# Fitting an antibody Fv to a prolamin-like domain

An exposed patch of aromatic rings bordered by charged side chains poses a double problem: a binder has to cover the rings while leaving the nearby polar groups with partners or water. The target here, a prolamin-like domain-containing protein from Brassicaceae, presented such a site. All structures and binding outcomes below were computed, not measured in an assay.

Target sequence: METKQVKVMFLILSVIMALACRHQSEAQSPVPSPEACFAPIKSVKGCPEALERVKYGDFKGLGKDCCHAINGLPGDCFPIIFPQKPFAAYFVKRHCRGQSADFS

Starting Fv: VH: QVQLVESGGGVVRPGRSLRLSCAASGFTISSEDMNWVRQAPGKGLEWVAYISGSGSVKYYRDSVKGRFTISRDDSKNTLYLQMNSLRTEDTAVYYCARIALGFSDDSGVYVYFDVWGLGTTVTVSS VL: DIVMTQSPLSLSVTPGEPASISCRSSQSLVAYKGISLLDWYLQKPGHSPQLLIYLASNRASGVPDRFSGSGSGTEYTLKISRVEAEDVGVYYCMQSFEGSITFGQGTKLEIK

Predicted structure:
């Protein structure tokens, strides 16, 4: 695991813990783990690779099955999958909304 | 007639809190992804925070994580930035901005900020 | 983070003369199909920023053709062929490579 990935995961965990503490005074909102966020993506052939290529502007691999998995993710998963990349999250959500209109 | 108007800026001491508001007119923010961008005195623009149209996806620049919270109230068509534990380095003009897709014949799709607010000034000083 | 470095940070130009502003990135901004994810914004005095150039070389709607953008990789240039009084303001480059967002420091253009 690269040092940058460990640092990014640590920062994500810090933000998640801050949000969880805020919600724990109201006792209900579990924060998704990185594993829970990536599992639906990994279950679709080619979907992890397609998401990696989004970083380079390549959206061709975001087909219906991959978009179905993405559209089912909790919103809190996006900063875990795309750390510090709001434009990537924006584009993927817009692209996949068109692929899976039944979920909107 | 699309417009964004920020308010809630002021002068505060370090460690205090402010809440910025951004009132939208000419469009419904519930369908749009919105951002806060700031500009410190004599410095350039710096992206601060992002919220999706549904409100379910939020991003923060590292230097404000845990201190700032972006939110929206769709019934008031208004974007918010709650700023806690303010530091002198947070001194800036704060803009809200709408993200949009553009299309190019040669390049396909790109993302940019198409509507910006007028700005509200936050000064954090002893 | 991708660091964006503009030069010069300030520029005084006689009306009618050309101006050139450089933007250098700490890594290549070239994405799929050779597209450079580099935009230019202009912030006129008393106004909010407005998109000027997108994808390194394309003028946004309503932008005069005296503005041109060029470059690829890590080096980008905004040129104004003949500066007019209305061109005064601060010019920013912005990268959106990998879906992140970083602005340059800005270049203030003034009239002599």

Binder residues are marked HC (heavy chain) or LC (light chain), and unmarked residues belong to the target. Numbering is sequential along each chain and follows no antibody scheme.

In the starting model, CDR-H3 covered F87, Y90 and F91, while CDR-H2 lay along the stretch from G75 to K93. The light chain met K55, Y56 and K85 through F87. Each step was compared with the parent sequence, meaning the best design up to that point.

## Step 1: HC I99L

The predicted effect of HC I99L on binding was a large reduction. In CDR-H3, the isoleucine had rested against F87 and Y90, whereas the leucine variant could not be docked reliably. The two side chains are isomers, so branching near the backbone may have mattered. The substitution was dropped.

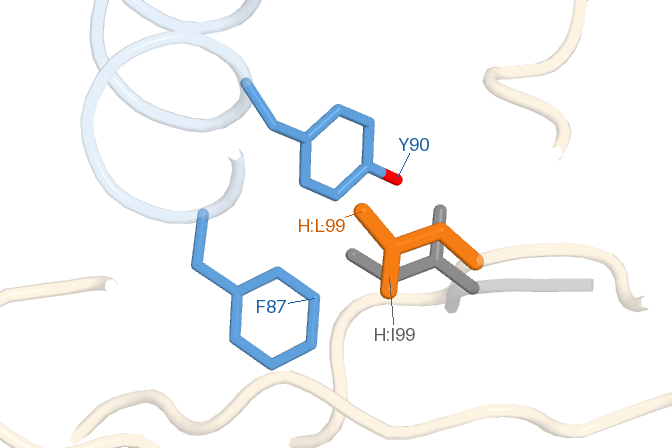
HC I99L beside F87 and Y90, with the old side chain gray, the new one orange and target residues blue. In every panel, a dashed line is a polar contact in that particular model; some don't hold up in repeat predictions, and the text doesn't count them.

## Step 2: HC L101F + LC F97Y + LC E98Q + LC I101L

These substitutions were predicted to make a much looser binder and were discarded. HC F101 extended to R94, but in CDR-L3, LC Y97 only grazed Y56. LC Q98 exchanged a K85 salt bridge and a backbone hydrogen bond with K55 for a hydrogen bond to Y56, and LC L101 lost P86. This step alone could not apportion the blame.

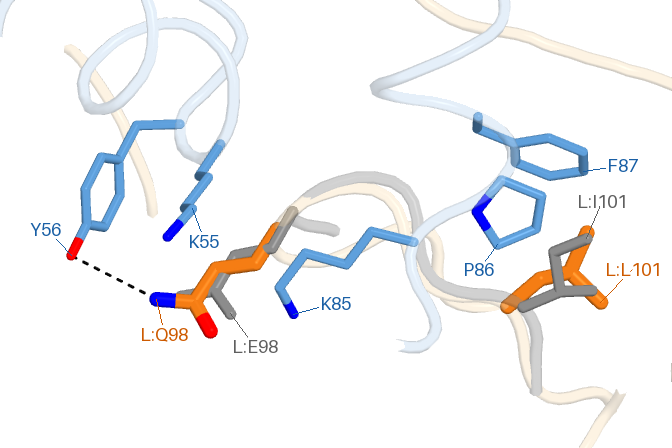
LC E98Q + LC I101L with K55, Y56, K85, P86 and F87.

## Step 3: HC V111A

Here HC V111A was examined, and modelled binding was enhanced. Alanine kept the valine's contacts with F87 and Y90 and added F91, while the HC L101 backbone gained a hydrogen bond to Y90. The smaller side chain probably let CDR-H3 settle closer to the helix, although HC Y59 lost its packing against F82. This variant became the parent sequence.

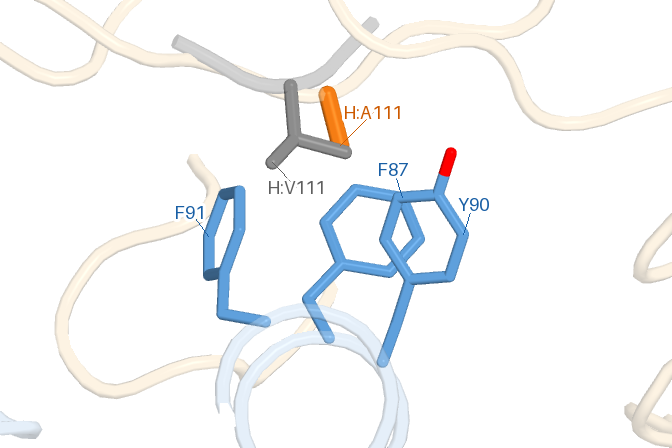
HC V111A with F87, Y90 and F91.

## Step 4: HC Y59R + HC F103L + HC A111V + LC M94F

This change greatly hurt predicted binding and was rejected. It restored the valine just replaced and removed HC Y59, a CDR-H2 residue that had hydrogen-bonded to the F78 and F82 backbone and lain against P79, Q84, K85, P86 and A89. Either could have contributed, but no dependable complex emerged to show how.

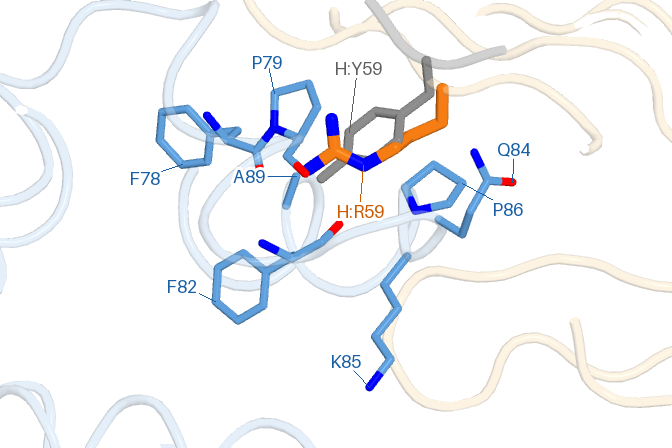
HC Y59R, overlaid on the parent pose, with F78, P79, F82 and Q84 through P86.

## Step 5: HC I99M + HC L101Y + HC V109Y + LC F97V

The computed effect of this set was a severe reduction in binding, so the parent sequence stood. The original HC side chains had covered F87, Y90 and F91, and LC F97 had met Y56. Longer or bulkier replacements may have crowded CDR-H3, though the variant's placement was too uncertain to tell.

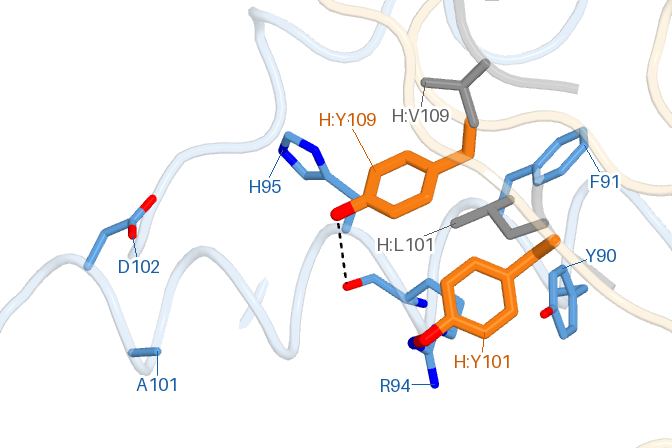
HC L101Y + HC V109Y with target residues including Y90, F91, R94 and H95.

## Step 6: HC S54E

HC S54E was predicted to make the binder neither tighter nor looser. The CDR-H2 serine had made no lasting contact, and glutamate merely brushed K93 without forming a salt bridge. Elsewhere, HC L101 gained R94 while LC F97 lost Y56. Serine was retained.

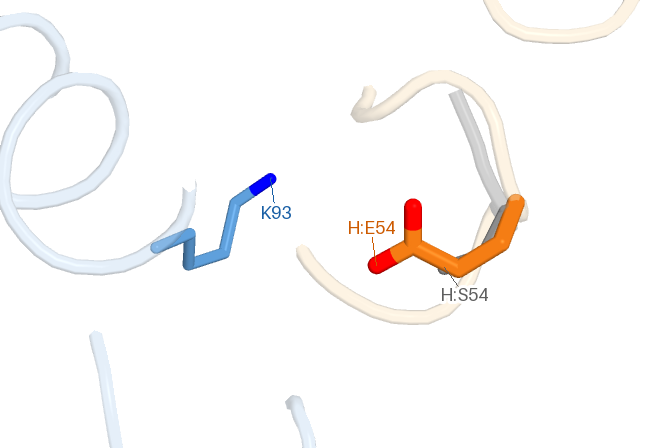
HC S54E beside K93.

## Step 7: LC I101L

When LC I101L was examined alone, predicted binding was sharply diminished. Isoleucine had touched both P86 and F87, but leucine reached only F87, and HC L101 exchanged F91 for R94. Side-chain shape again appeared important, and this substitution may explain much of the loss in step 2. It was not kept.

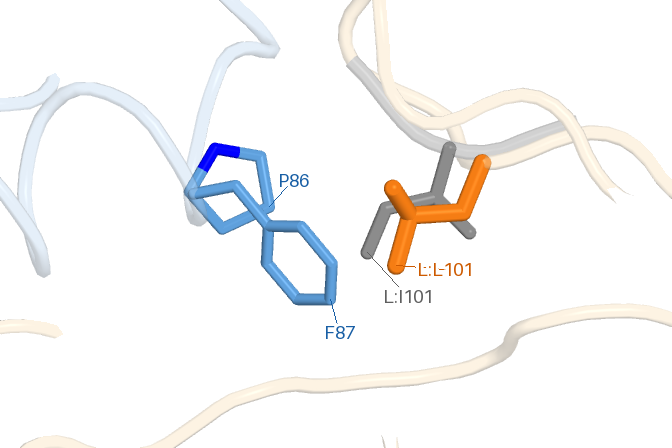
LC I101L with P86 and F87.

## Step 8: HC L101F + HC F103Y + HC V109P + LC E98Q

This change helped modelled binding. HC F101 kept Y90 and F91 and added R94, though the backbone hydrogen bond to Y90 disappeared. HC P109 covered F59 as well as F91, while HC Y103, like its predecessor, had no steady partner. LC Q98 traded the K85 salt bridge for packing and a hydrogen bond with Y56.

Broader coverage of the aromatic surface plausibly outweighed the lost bonds, but no single substitution could be credited. All four entered the parent sequence.

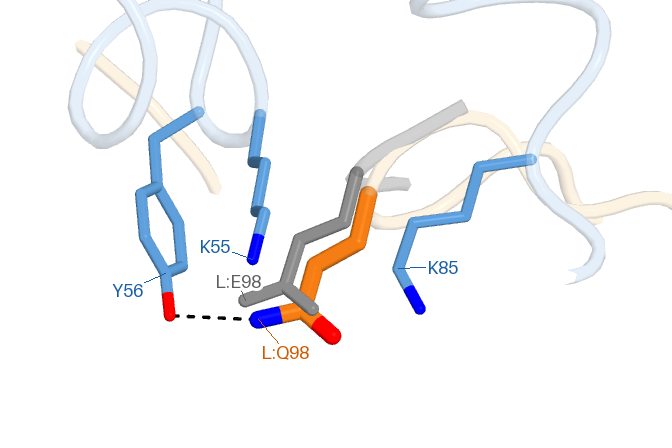
LC E98Q with K55, Y56 and K85.

## Step 9: HC D33F + HC K58I + LC G99E + LC I101W

The predicted effect of these substitutions was a large reduction in binding, and none was retained. HC D33 had touched Y90, LC G99 had shared a backbone hydrogen bond with F87, and LC I101 had fitted against P86 and F87. Added bulk and charge near F87 may have been disruptive, but the model gave no trustworthy arrangement to inspect.

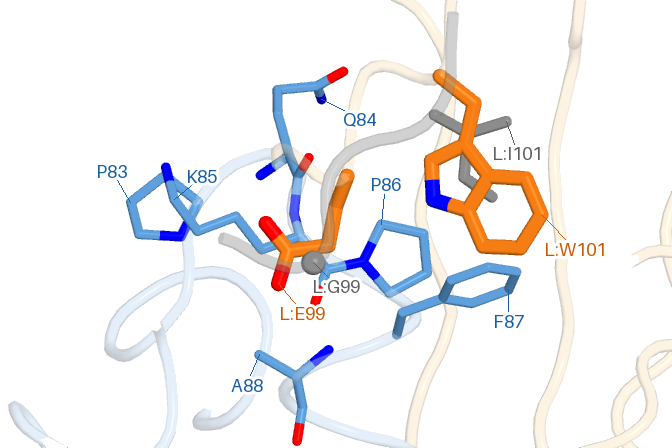
LC G99E + LC I101W, overlaid on the parent pose, with P83 through A88.

## Step 10: HC S31D + HC V57I + LC S96T + LC S100P

This set likely made a looser binder, according to the prediction, and was set aside. HC I57 still met G75, F78 and K93, and LC T96 still met F87, while HC D31 and LC P100 made no stable contact. The Fv shifted, however, gaining contacts with F87 and F59 but drawing HC W47 and HC Y50 off P86 and HC D33 off Y90. That shift may have accounted for the loss.

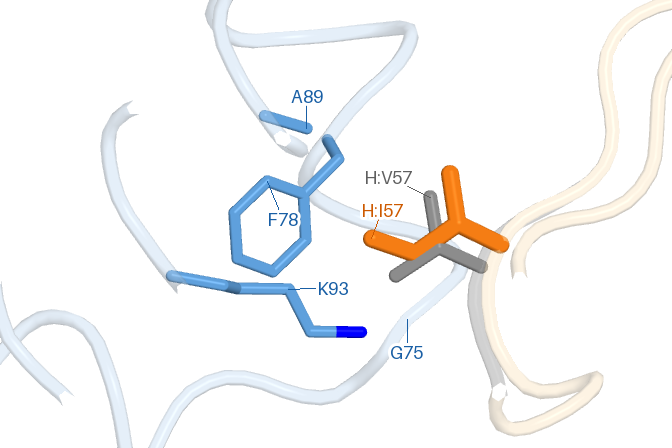
HC V57I with G75, F78, A89 and K93.

## Step 11: HC I99V

Here HC I99V was examined, and computed binding was enhanced. Valine kept F87 but released Y90. HC F101 exchanged R94 for F87 and HC P109 gained G57, although HC W47 lost P86 and HC A111 lost F91. Together with the leucine result, this suggested a position suited to a compact, β-branched side chain that leaves its neighbours room to repack. Valine joined the parent sequence.

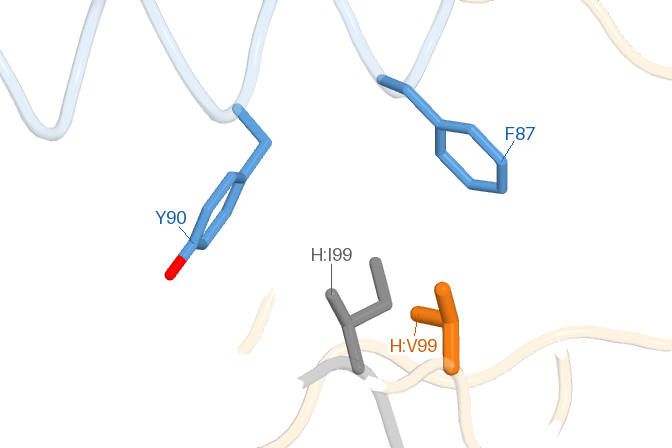
HC I99V with F87 and Y90.

## Step 12: HC F101V + LC Y32R + LC Q98D + LC S100N

This change badly hurt predicted binding and was dropped. HC V101 no longer reached F87. In CDR-L1, LC Y32 had shared a backbone hydrogen bond with Y56, whereas arginine brought a positive charge close to K60. LC D98 recovered the K85 salt bridge but gave up K55 and Y56, and LC N100 remained peripheral. Charge repulsion and lost aromatic contacts were both plausible causes.

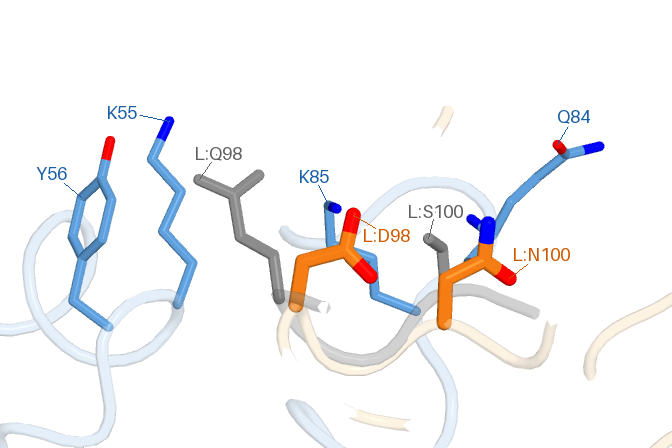
LC Q98D + LC S100N with K55, Y56, Q84 and K85.

## Step 13: LC G99W

The modelled effect of LC G99W was a reduction in binding. Tryptophan spread across G57, F59, K85, F87, A88 and F91 and hydrogen-bonded to the V54 backbone. However, the glycine's backbone bond with F87 vanished, as did the bond from LC Q98 to Y56. The added surface apparently did not repay the disturbed fit of CDR-L3, and glycine stayed.

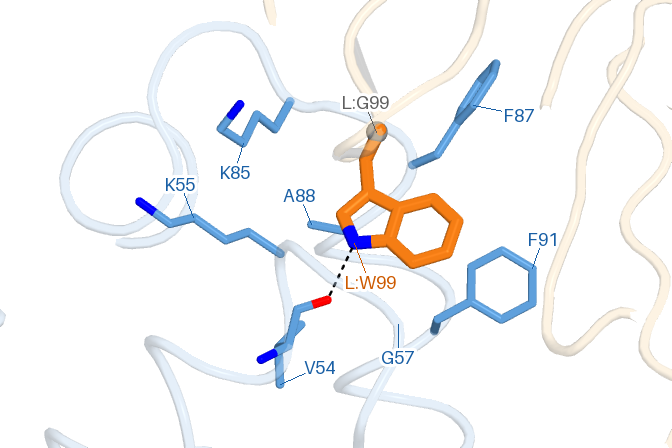
LC G99W with V54, G57, K85, F87, A88 and F91.

## Step 14: HC Y59S + HC Y103R + LC S96D + LC I101V

These substitutions were expected to give a far looser binder than the parent sequence and were rejected. HC Y59S removed the ring that had spanned the segment from F78 to A89. LC S96D introduced a charge beside F87, and LC I101V shortened another partner of that residue. With no reliable pose, these explanations remained tentative.

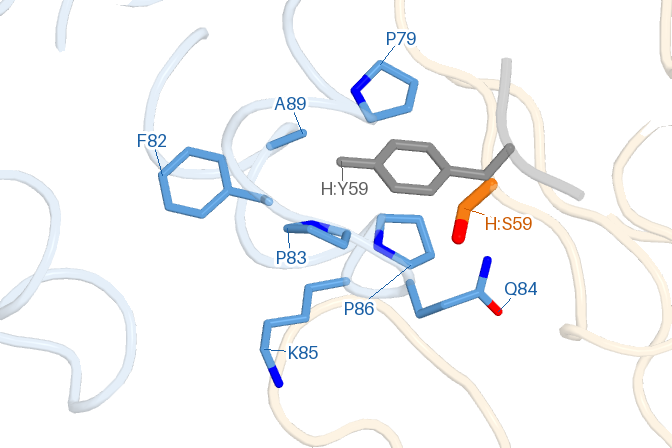
HC Y59S, overlaid on the parent pose, with P79, F82 through P86, and A89.

## Step 15: HC F101E

When HC F101E was examined, predicted binding was essentially unaffected. Glutamate lost the phenylalanine's contact with F87 but still lay against Y90 and F91, and it formed a salt bridge with R94. At this border between aromatic and basic surface, charge pairing seemingly offset the lost ring. Phenylalanine was kept.

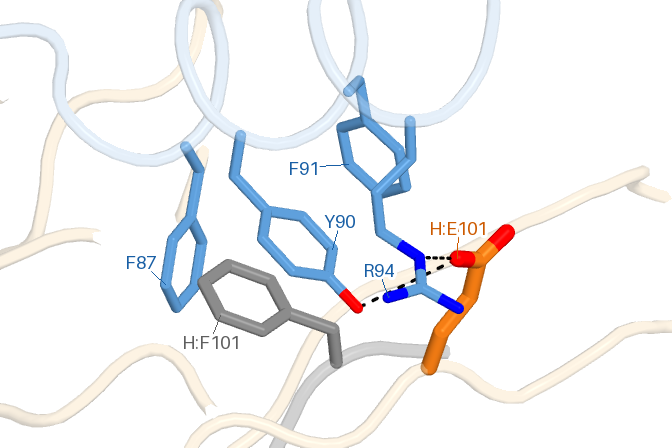
HC F101E with F87, Y90, F91 and R94.

## Step 16: HC Y59Q + HC F101V + LC A31M + LC Q98A

This change strongly hurt computed binding and was not adopted. HC Q59 bonded to the backbone of Q84 and K85 instead of F78 and F82, and covered less surface than tyrosine. HC V101 retained only Y90, and LC A98 only K55. LC M31 gained G57 and F59, but LC Y32 lost its bond with Y56. The combined losses probably outweighed the gains.

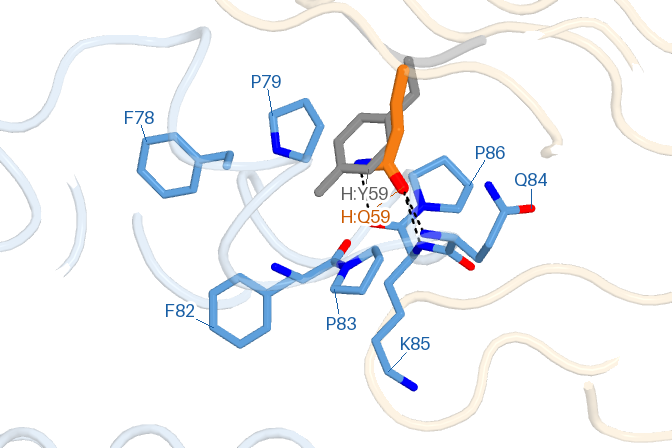
HC Y59Q with F78, P79 and F82 through P86.

## The resulting design

The best design emerged from step 11 and carried HC I99V + HC L101F + HC F103Y + HC V109P + HC V111A + LC E98Q. It was predicted to bind far better than the starting Fv, with a confidently modelled interface.

Final sequence: VH: QVQLVESGGGVVRPGRSLRLSCAASGFTISSEDMNWVRQAPGKGLEWVAYISGSGSVKYYRDSVKGRFTISRDDSKNTLYLQMNSLRTEDTAVYYCARVAFGYSDDSGPYAYFDVWGLGTTVTVSS VL: DIVMTQSPLSLSVTPGEPASISCRSSQSLVAYKGISLLDWYLQKPGHSPQLLIYLASNRASGVPDRFSGSGSGTEYTLKISRVEAEDVGVYYCMQSFQGSITFGQGTKLEIK

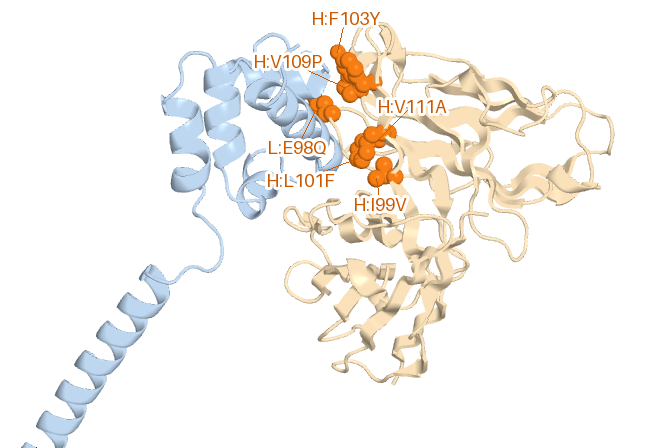
The final complex, with the target pale blue, the binder pale orange and side chains that differ from the start as orange spheres.

## What this target wanted from a binder

The predictions favored a close fit around F87, Y90 and F91, with β-branched valine at HC 99, small alanine at HC 111 and isoleucine at LC 101. HC 101 accepted either phenylalanine reaching F87 or glutamate pairing with R94. Proline at HC 109, against F59 and F91, and glutamine at LC 98, bonded to Y56, were favored as members of a group.

Around this core, HC Y59, LC Y32 and LC G99 made hydrogen bonds to the target backbone. Every variant replacing one of them had weaker predicted binding, though only the glycine was tested alone. The predictions argued against leucine at HC 99 or LC 101 and tryptophan at LC 99. Less certainly, they also disfavored acidic residues at LC 96 or LC 99, beside F87, and a positive charge near K60.